User: The target is a bacterial coiled coil domain-containing protein, or possibly one domain of it. Its site spans helices where nonpolar side chains lie among charged ones.

Target sequence: MSMKEAYEQKLQAQLDEWNAEIDKLKAKANGADADRKIEYEKKIDELQSMQETASKKLNELKDASDDAWKDLKAGIESAWDSMDSALKSATSRFK

Starting minibinder: SPTLMGEIIAIYAQFRLTAQILESALEGAKRKLTMAEFSARPRAALDESAREVEEYRDRLSPEEVAAHEAFLAKNRALLDEREEEDRRERAQ

Computed backbone of the complex, before any changes:
């Protein structure tokens, strides 16, 4: 498995997990007071749009050549590790 | 217990950061970027998350605010560290 494929799989798994979190938020919003339900639903719709956009961008990145990935590796590897660590830390606080 | 708005803001922070990393990665696929150039979008995402926490501070628990501040500080420190490493490598 290439480095590119490993990062793609990790990001895909993260996006799939966030879909599950969005579904949980929708269920909680349905139980909220009417005044707050509209506010929550608007925010959750925005999150869903962001997840859909991130998913499309990941697919575009998957289509990038391996040579393009090699050029990114040194600059990206640090950012990916930092992002993955921070996202897991923030996510575990709410799970 | 966490508030629903607090949960939404936490997930927003994650999504903003991930989305902007992907944007930087797509740009980097087209041309080589320094680490400072790469991290510009992730930093903007962290700044926007900070503004959102301030907007909703009165509706978040102190624990939720502290968690968001820790998330911001950790991510900024990681980006700072990587940019410093890049500068050192470029200087010799």

How do they meet?

Advisor: The binder's first helix makes most of the contacts, lying along target W18, L25, L47, M50 and L61, while its second and third helices add others. All structures and outcomes here are computed predictions, with no experimental measurement behind them.

User: What happens in the first trial, with binder substitutions L4->I/E23->K/K32->Y/E63->Y?

Advisor: The variant underperforms in silico, so the start remains the current lead. No reliable pose emerges. Binder E23 originally pairs with target K57, so lysine may introduce repulsion, though its effect cannot be separated from the others.

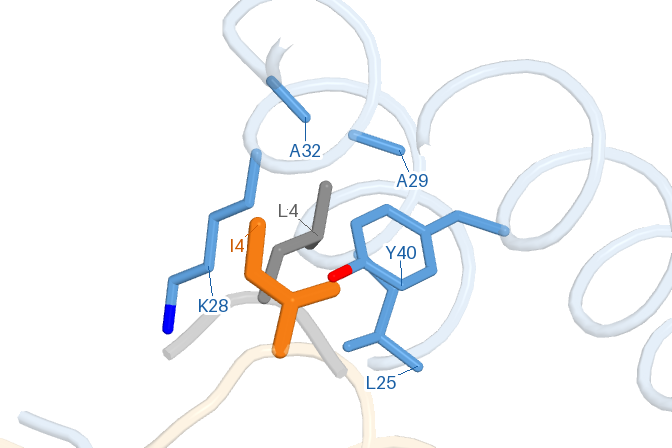
Binder L4->I near target K28, A29 and Y40, with the old side chain gray, the new one orange and target residues blue. Here and below, any dashes link polar atoms that lie close in one sampled model; the text goes by what most predictions agree on, which may be fewer bonds.

User: What about G28->V?

Advisor: It is predicted to bind more tightly and becomes the current lead. Glycine in the first helix only grazes target L72, whereas valine rests against it, probably burying more nonpolar surface.

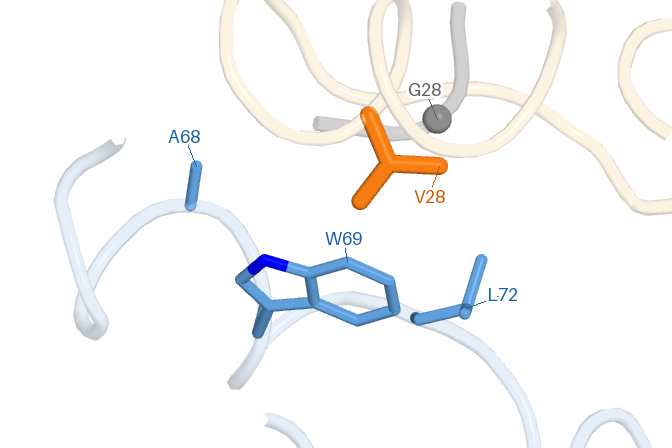
Binder G28->V near target A68, W69 and L72.

User: And E7->Q/I11->K/L17->K/E89->R?

Advisor: This is a far poorer predicted binder, with no dependable pose. In the current lead, binder I11 touches target L25 and L47, and binder E7 forms a salt bridge with target K28. Placing charge among leucines and removing that bridge could both hurt.

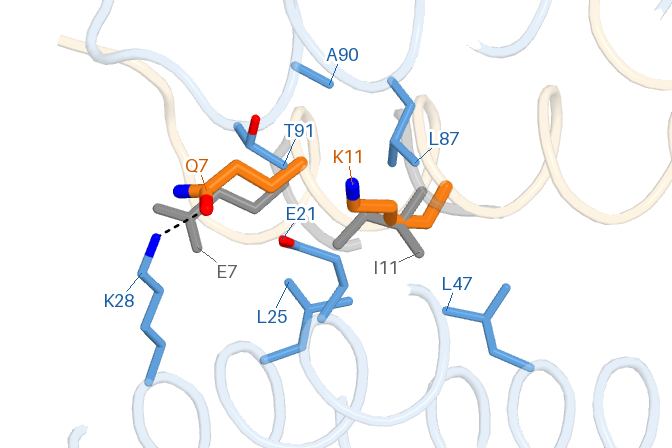
Binder I11->K/E7->Q near target L25, K28 and L47.

User: How does G6->K fare?

Advisor: Predicted binding is much weaker. This first-helix glycine has no stable target contact, and the variant cannot be placed reliably, so the contacts do not explain the loss.

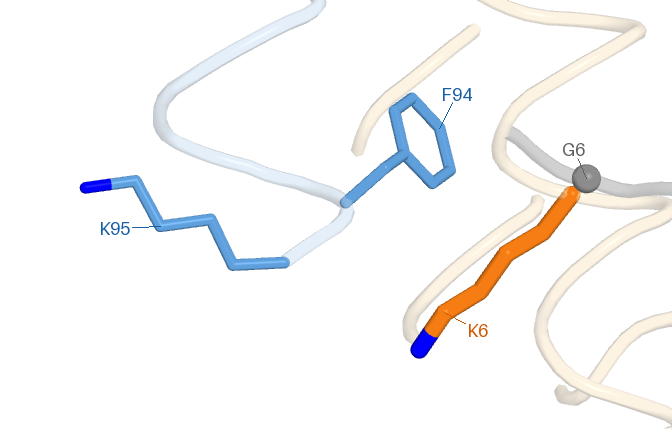
Binder G6->K near target F94 and K95.

User: What does I11->L/Y12->M/Y56->H do?

Advisor: It outperforms the current lead in silico, and all three substitutions carry forward. Binder L11 keeps target L47 and exchanges L25 for W18 and E21. Binder M12 gives up tyrosine's hydrogen bond to target E46 but still lies against E46, L47 and M50. Binder H56 retains target K43. Better nonpolar fit is plausible, though no substitution is isolated.

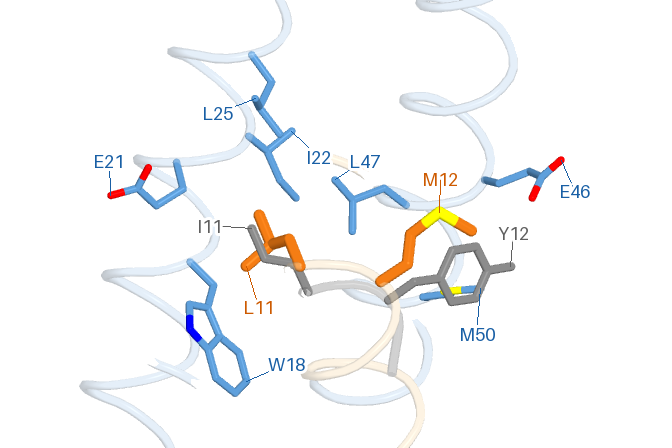
Binder Y12->M/I11->L near target W18, E46, L47 and M50.

User: And the trial of L26->P?

Advisor: It underperforms heavily in silico. Leucine's contacts with target K57, E60 and L61 disappear. Proline also lacks a backbone amide hydrogen and may distort the first helix.

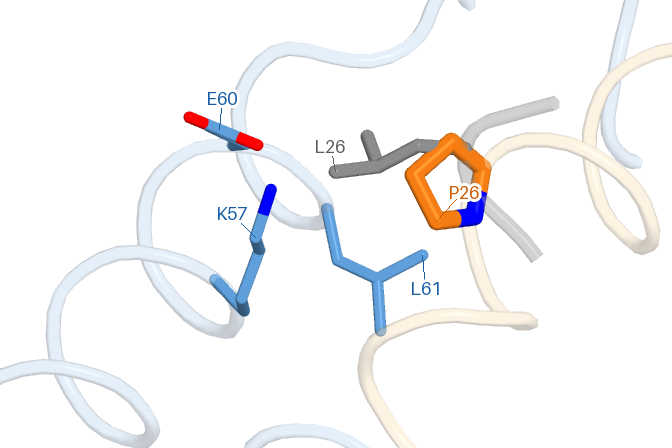
Binder L26->P near target K57, E60 and L61.

User: How about E7->Y/R16->L/E23->Y?

Advisor: The combination is predicted to bind more weakly. Binder Y7, L16 and Y23 touch target F94, M50 and K57 respectively, but the salt bridges to target K28 and K57 vanish. The added packing apparently fails to compensate.

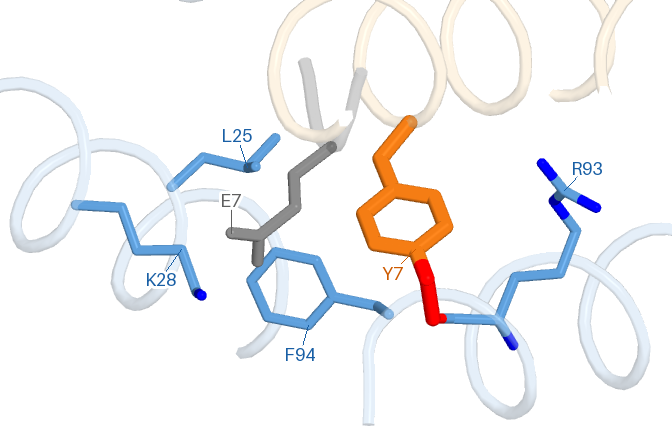
Binder E7->Y near target L25, K28 and F94.

User: What comes of F15->L?

Advisor: It gives a better predicted binder, which becomes the current lead. Midway along the first helix, leucine keeps target W18, L47, M50 and Q51 while losing target L15 and I22. Despite its shorter reach, it may fit this nonpolar patch more comfortably than a rigid ring.

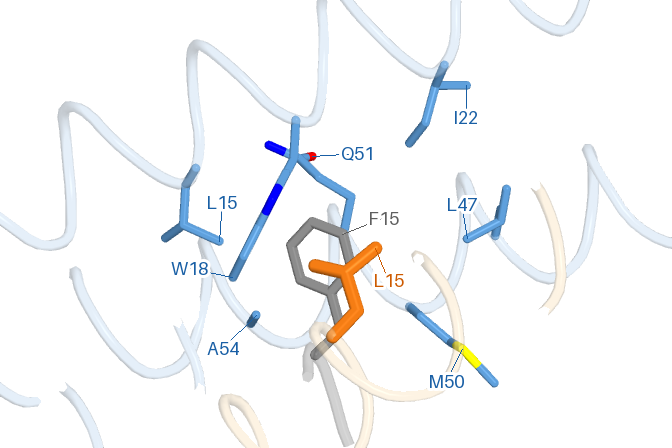
Binder F15->L near target W18, L47, M50 and Q51.

User: And L15->E at that position?

Advisor: Predicted binding weakens. Glutamate still touches target W18, L47 and M50, which offer its charge no counterpart. The likely cost of shedding water there seems to outweigh a new salt bridge between binder R31 and target D71.

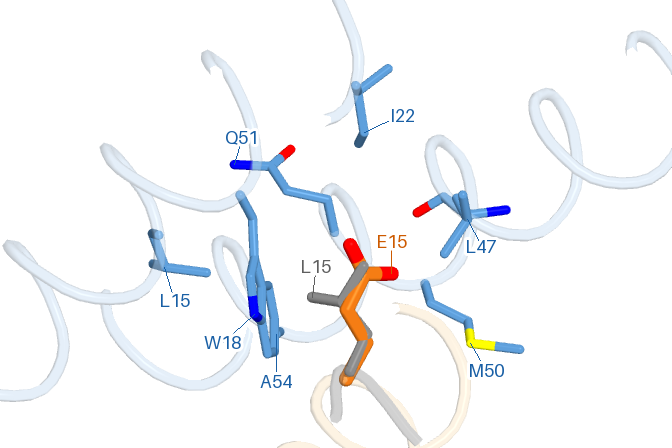
Binder L15->E near target W18, L47 and M50.

User: What does restoring tyrosine with H56->Y do?

Advisor: Predicted binding is essentially unchanged, and the current lead keeps histidine. Tyrosine on the second helix leans on target K43, which histidine now only brushes. The choice between these rings appears to matter little.

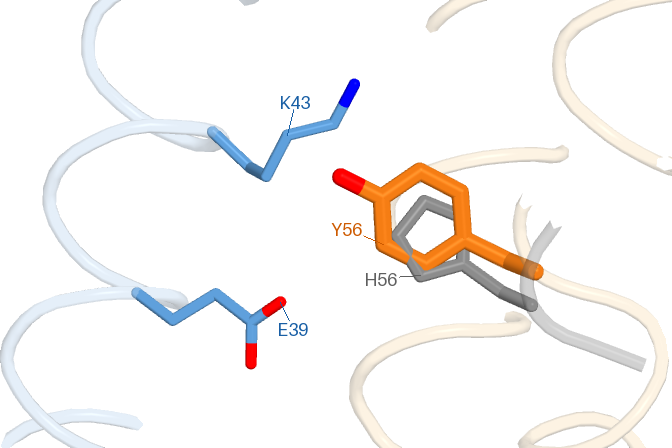
Binder H56->Y near target E39 and K43.

User: How does Q14->K/K32->T/E52->Y compare?

Advisor: It underperforms in silico. The pose shifts, and binder K14 touches target W18, L87 and A90 without glutamine's hydrogen bonds to the target backbone. Binder Y52 replaces a salt bridge to target K43 with a hydrogen bond, while binder loop position 32 stays unengaged. Either altered interaction could contribute.

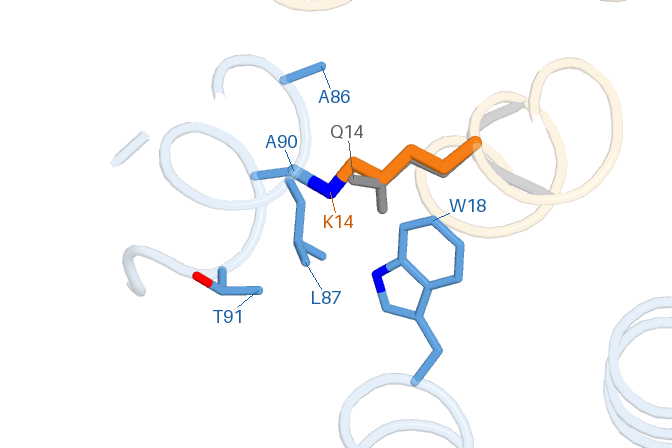
Binder Q14->K near target W18, L87 and A90, with the old binder overlaid on the new pose.

User: What about L26->Y?

Advisor: Tyrosine makes a poorer predicted binder. It retains target E60 but loses K57 and L61. Together with the proline result, this suggests that leucine's shape suits the spot.

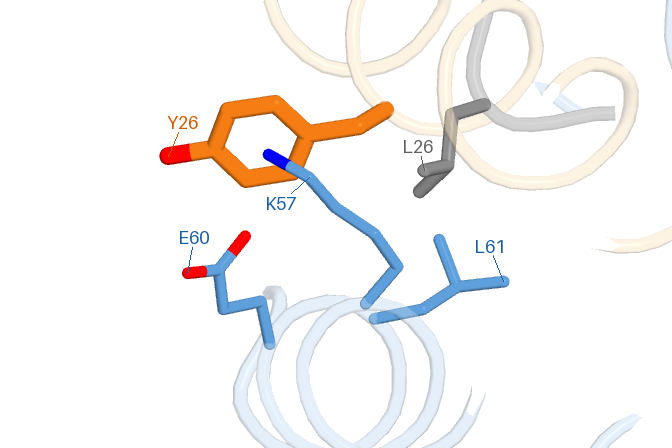
Binder L26->Y near target K57, E60 and L61.

User: And I8->M/Q14->L/V28->K/A67->N?

Advisor: This variant is predicted to bind more tightly and becomes the current lead. Binder M8 keeps target L25, Y40, K43 and I44 and adds L47. Binder L14 trades hydrogen bonds for contact with target M83, still touching W18. Binder K28 meets target D71, where valine only skimmed nearby nonpolar residues. Binder position 67 loses target F94 and grazes S89. Fuller nonpolar packing may help, but the credit belongs to the set.

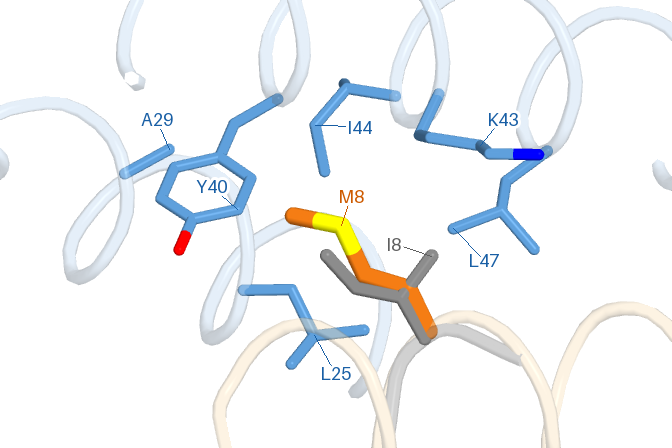
Binder I8->M near target L25, Y40, I44 and L47, with the old binder overlaid on the new pose.

User: What happens with L15->D?

Advisor: It is predicted to bind far more weakly. Aspartate keeps target W18 and M50 but loses L47 and Q51. Like glutamate, it probably buries an unpaired charge, and its shorter side chain fills less space.

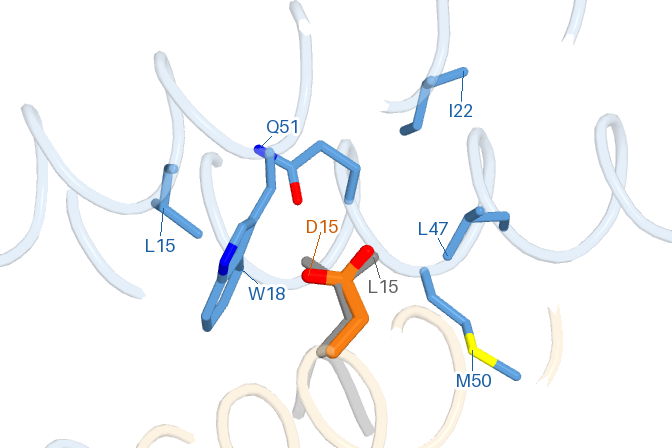
Binder L15->D near target W18, L47, M50 and Q51.

User: How does M12->K/Q20->Y/F38->K fare?

Advisor: It underperforms by a wide margin in silico. Binder K12 gains a salt bridge to target E46 but brings charge beside L47 and M50, a possible penalty. Binder position 20 remains out of contact, and position 38 loses a faint touch on target L72. No single cause is established.

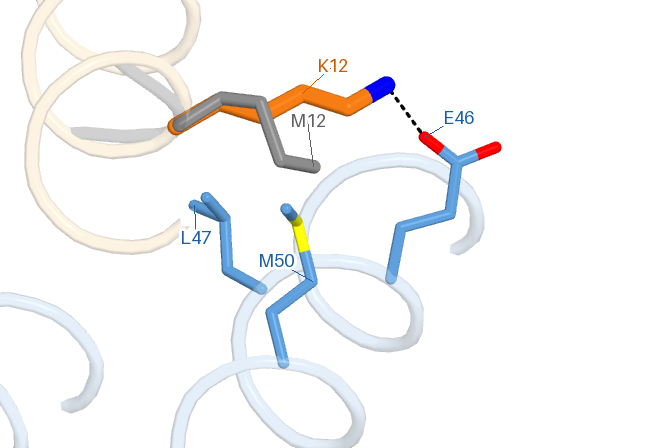
Binder M12->K near target E46, L47 and M50, with the old binder overlaid on the new pose.

User: And T18->W?

Advisor: The result is a much poorer predicted binder. The first-helix tryptophan keeps threonine's contact with target W18 and adds target L11, so contacts alone do not explain it. Crowding is one possibility.

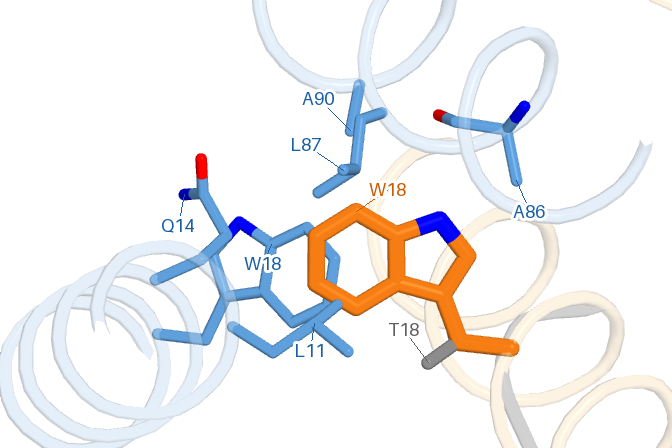
Binder T18->W near target L11 and W18, with the old binder overlaid on the new pose.

User: Which design is best overall?

Advisor: The current lead, carrying I8->M/I11->L/Y12->M/Q14->L/F15->L/G28->K/Y56->H/A67->N, far outperforms the start in silico and has a confidently modelled interface.

Final sequence: SPTLMGEMIALMALLRLTAQILESALEKAKRKLTMAEFSARPRAALDESAREVEEHRDRLSPEEVANHEAFLAKNRALLDEREEEDRRERAQ

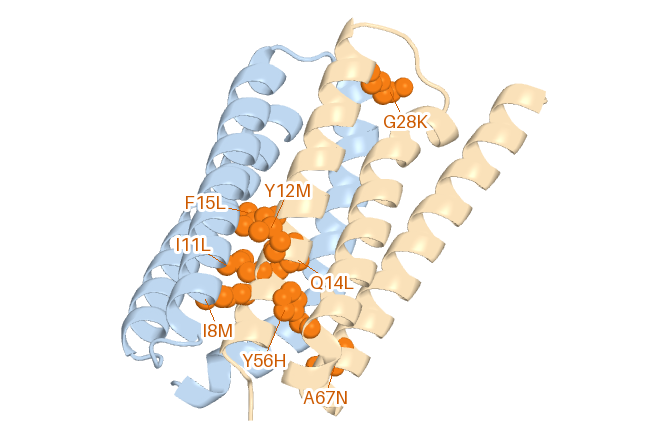
The final complex, with the target pale blue, the binder pale orange and side chains that differ from the start as orange spheres.

User: What does this target want from a binder?

Advisor: The predictions favor a first helix with a face rich in leucine and methionine. Binder M8, L11, M12, L14 and L15 cover the patch around target W18, L25, L47 and M50, while binder L22 and L26 extend toward target L58 and L61. Acidic binder residues E7, E23 and E52 flank this face, pairing with target K28, K57 and K43, although none is tested alone. At binder position 28, valine is preferred to glycine, and lysine features in the best combination.

They disfavor acids at binder position 15, proline or tyrosine at 26, tryptophan at 18 and lysine at 6. Lysine at 11, 12 or 14 is also suspect, on evidence from combined substitutions only. Along this face, moderately sized, uncharged side chains generally give better predicted binding than large rings or buried charges.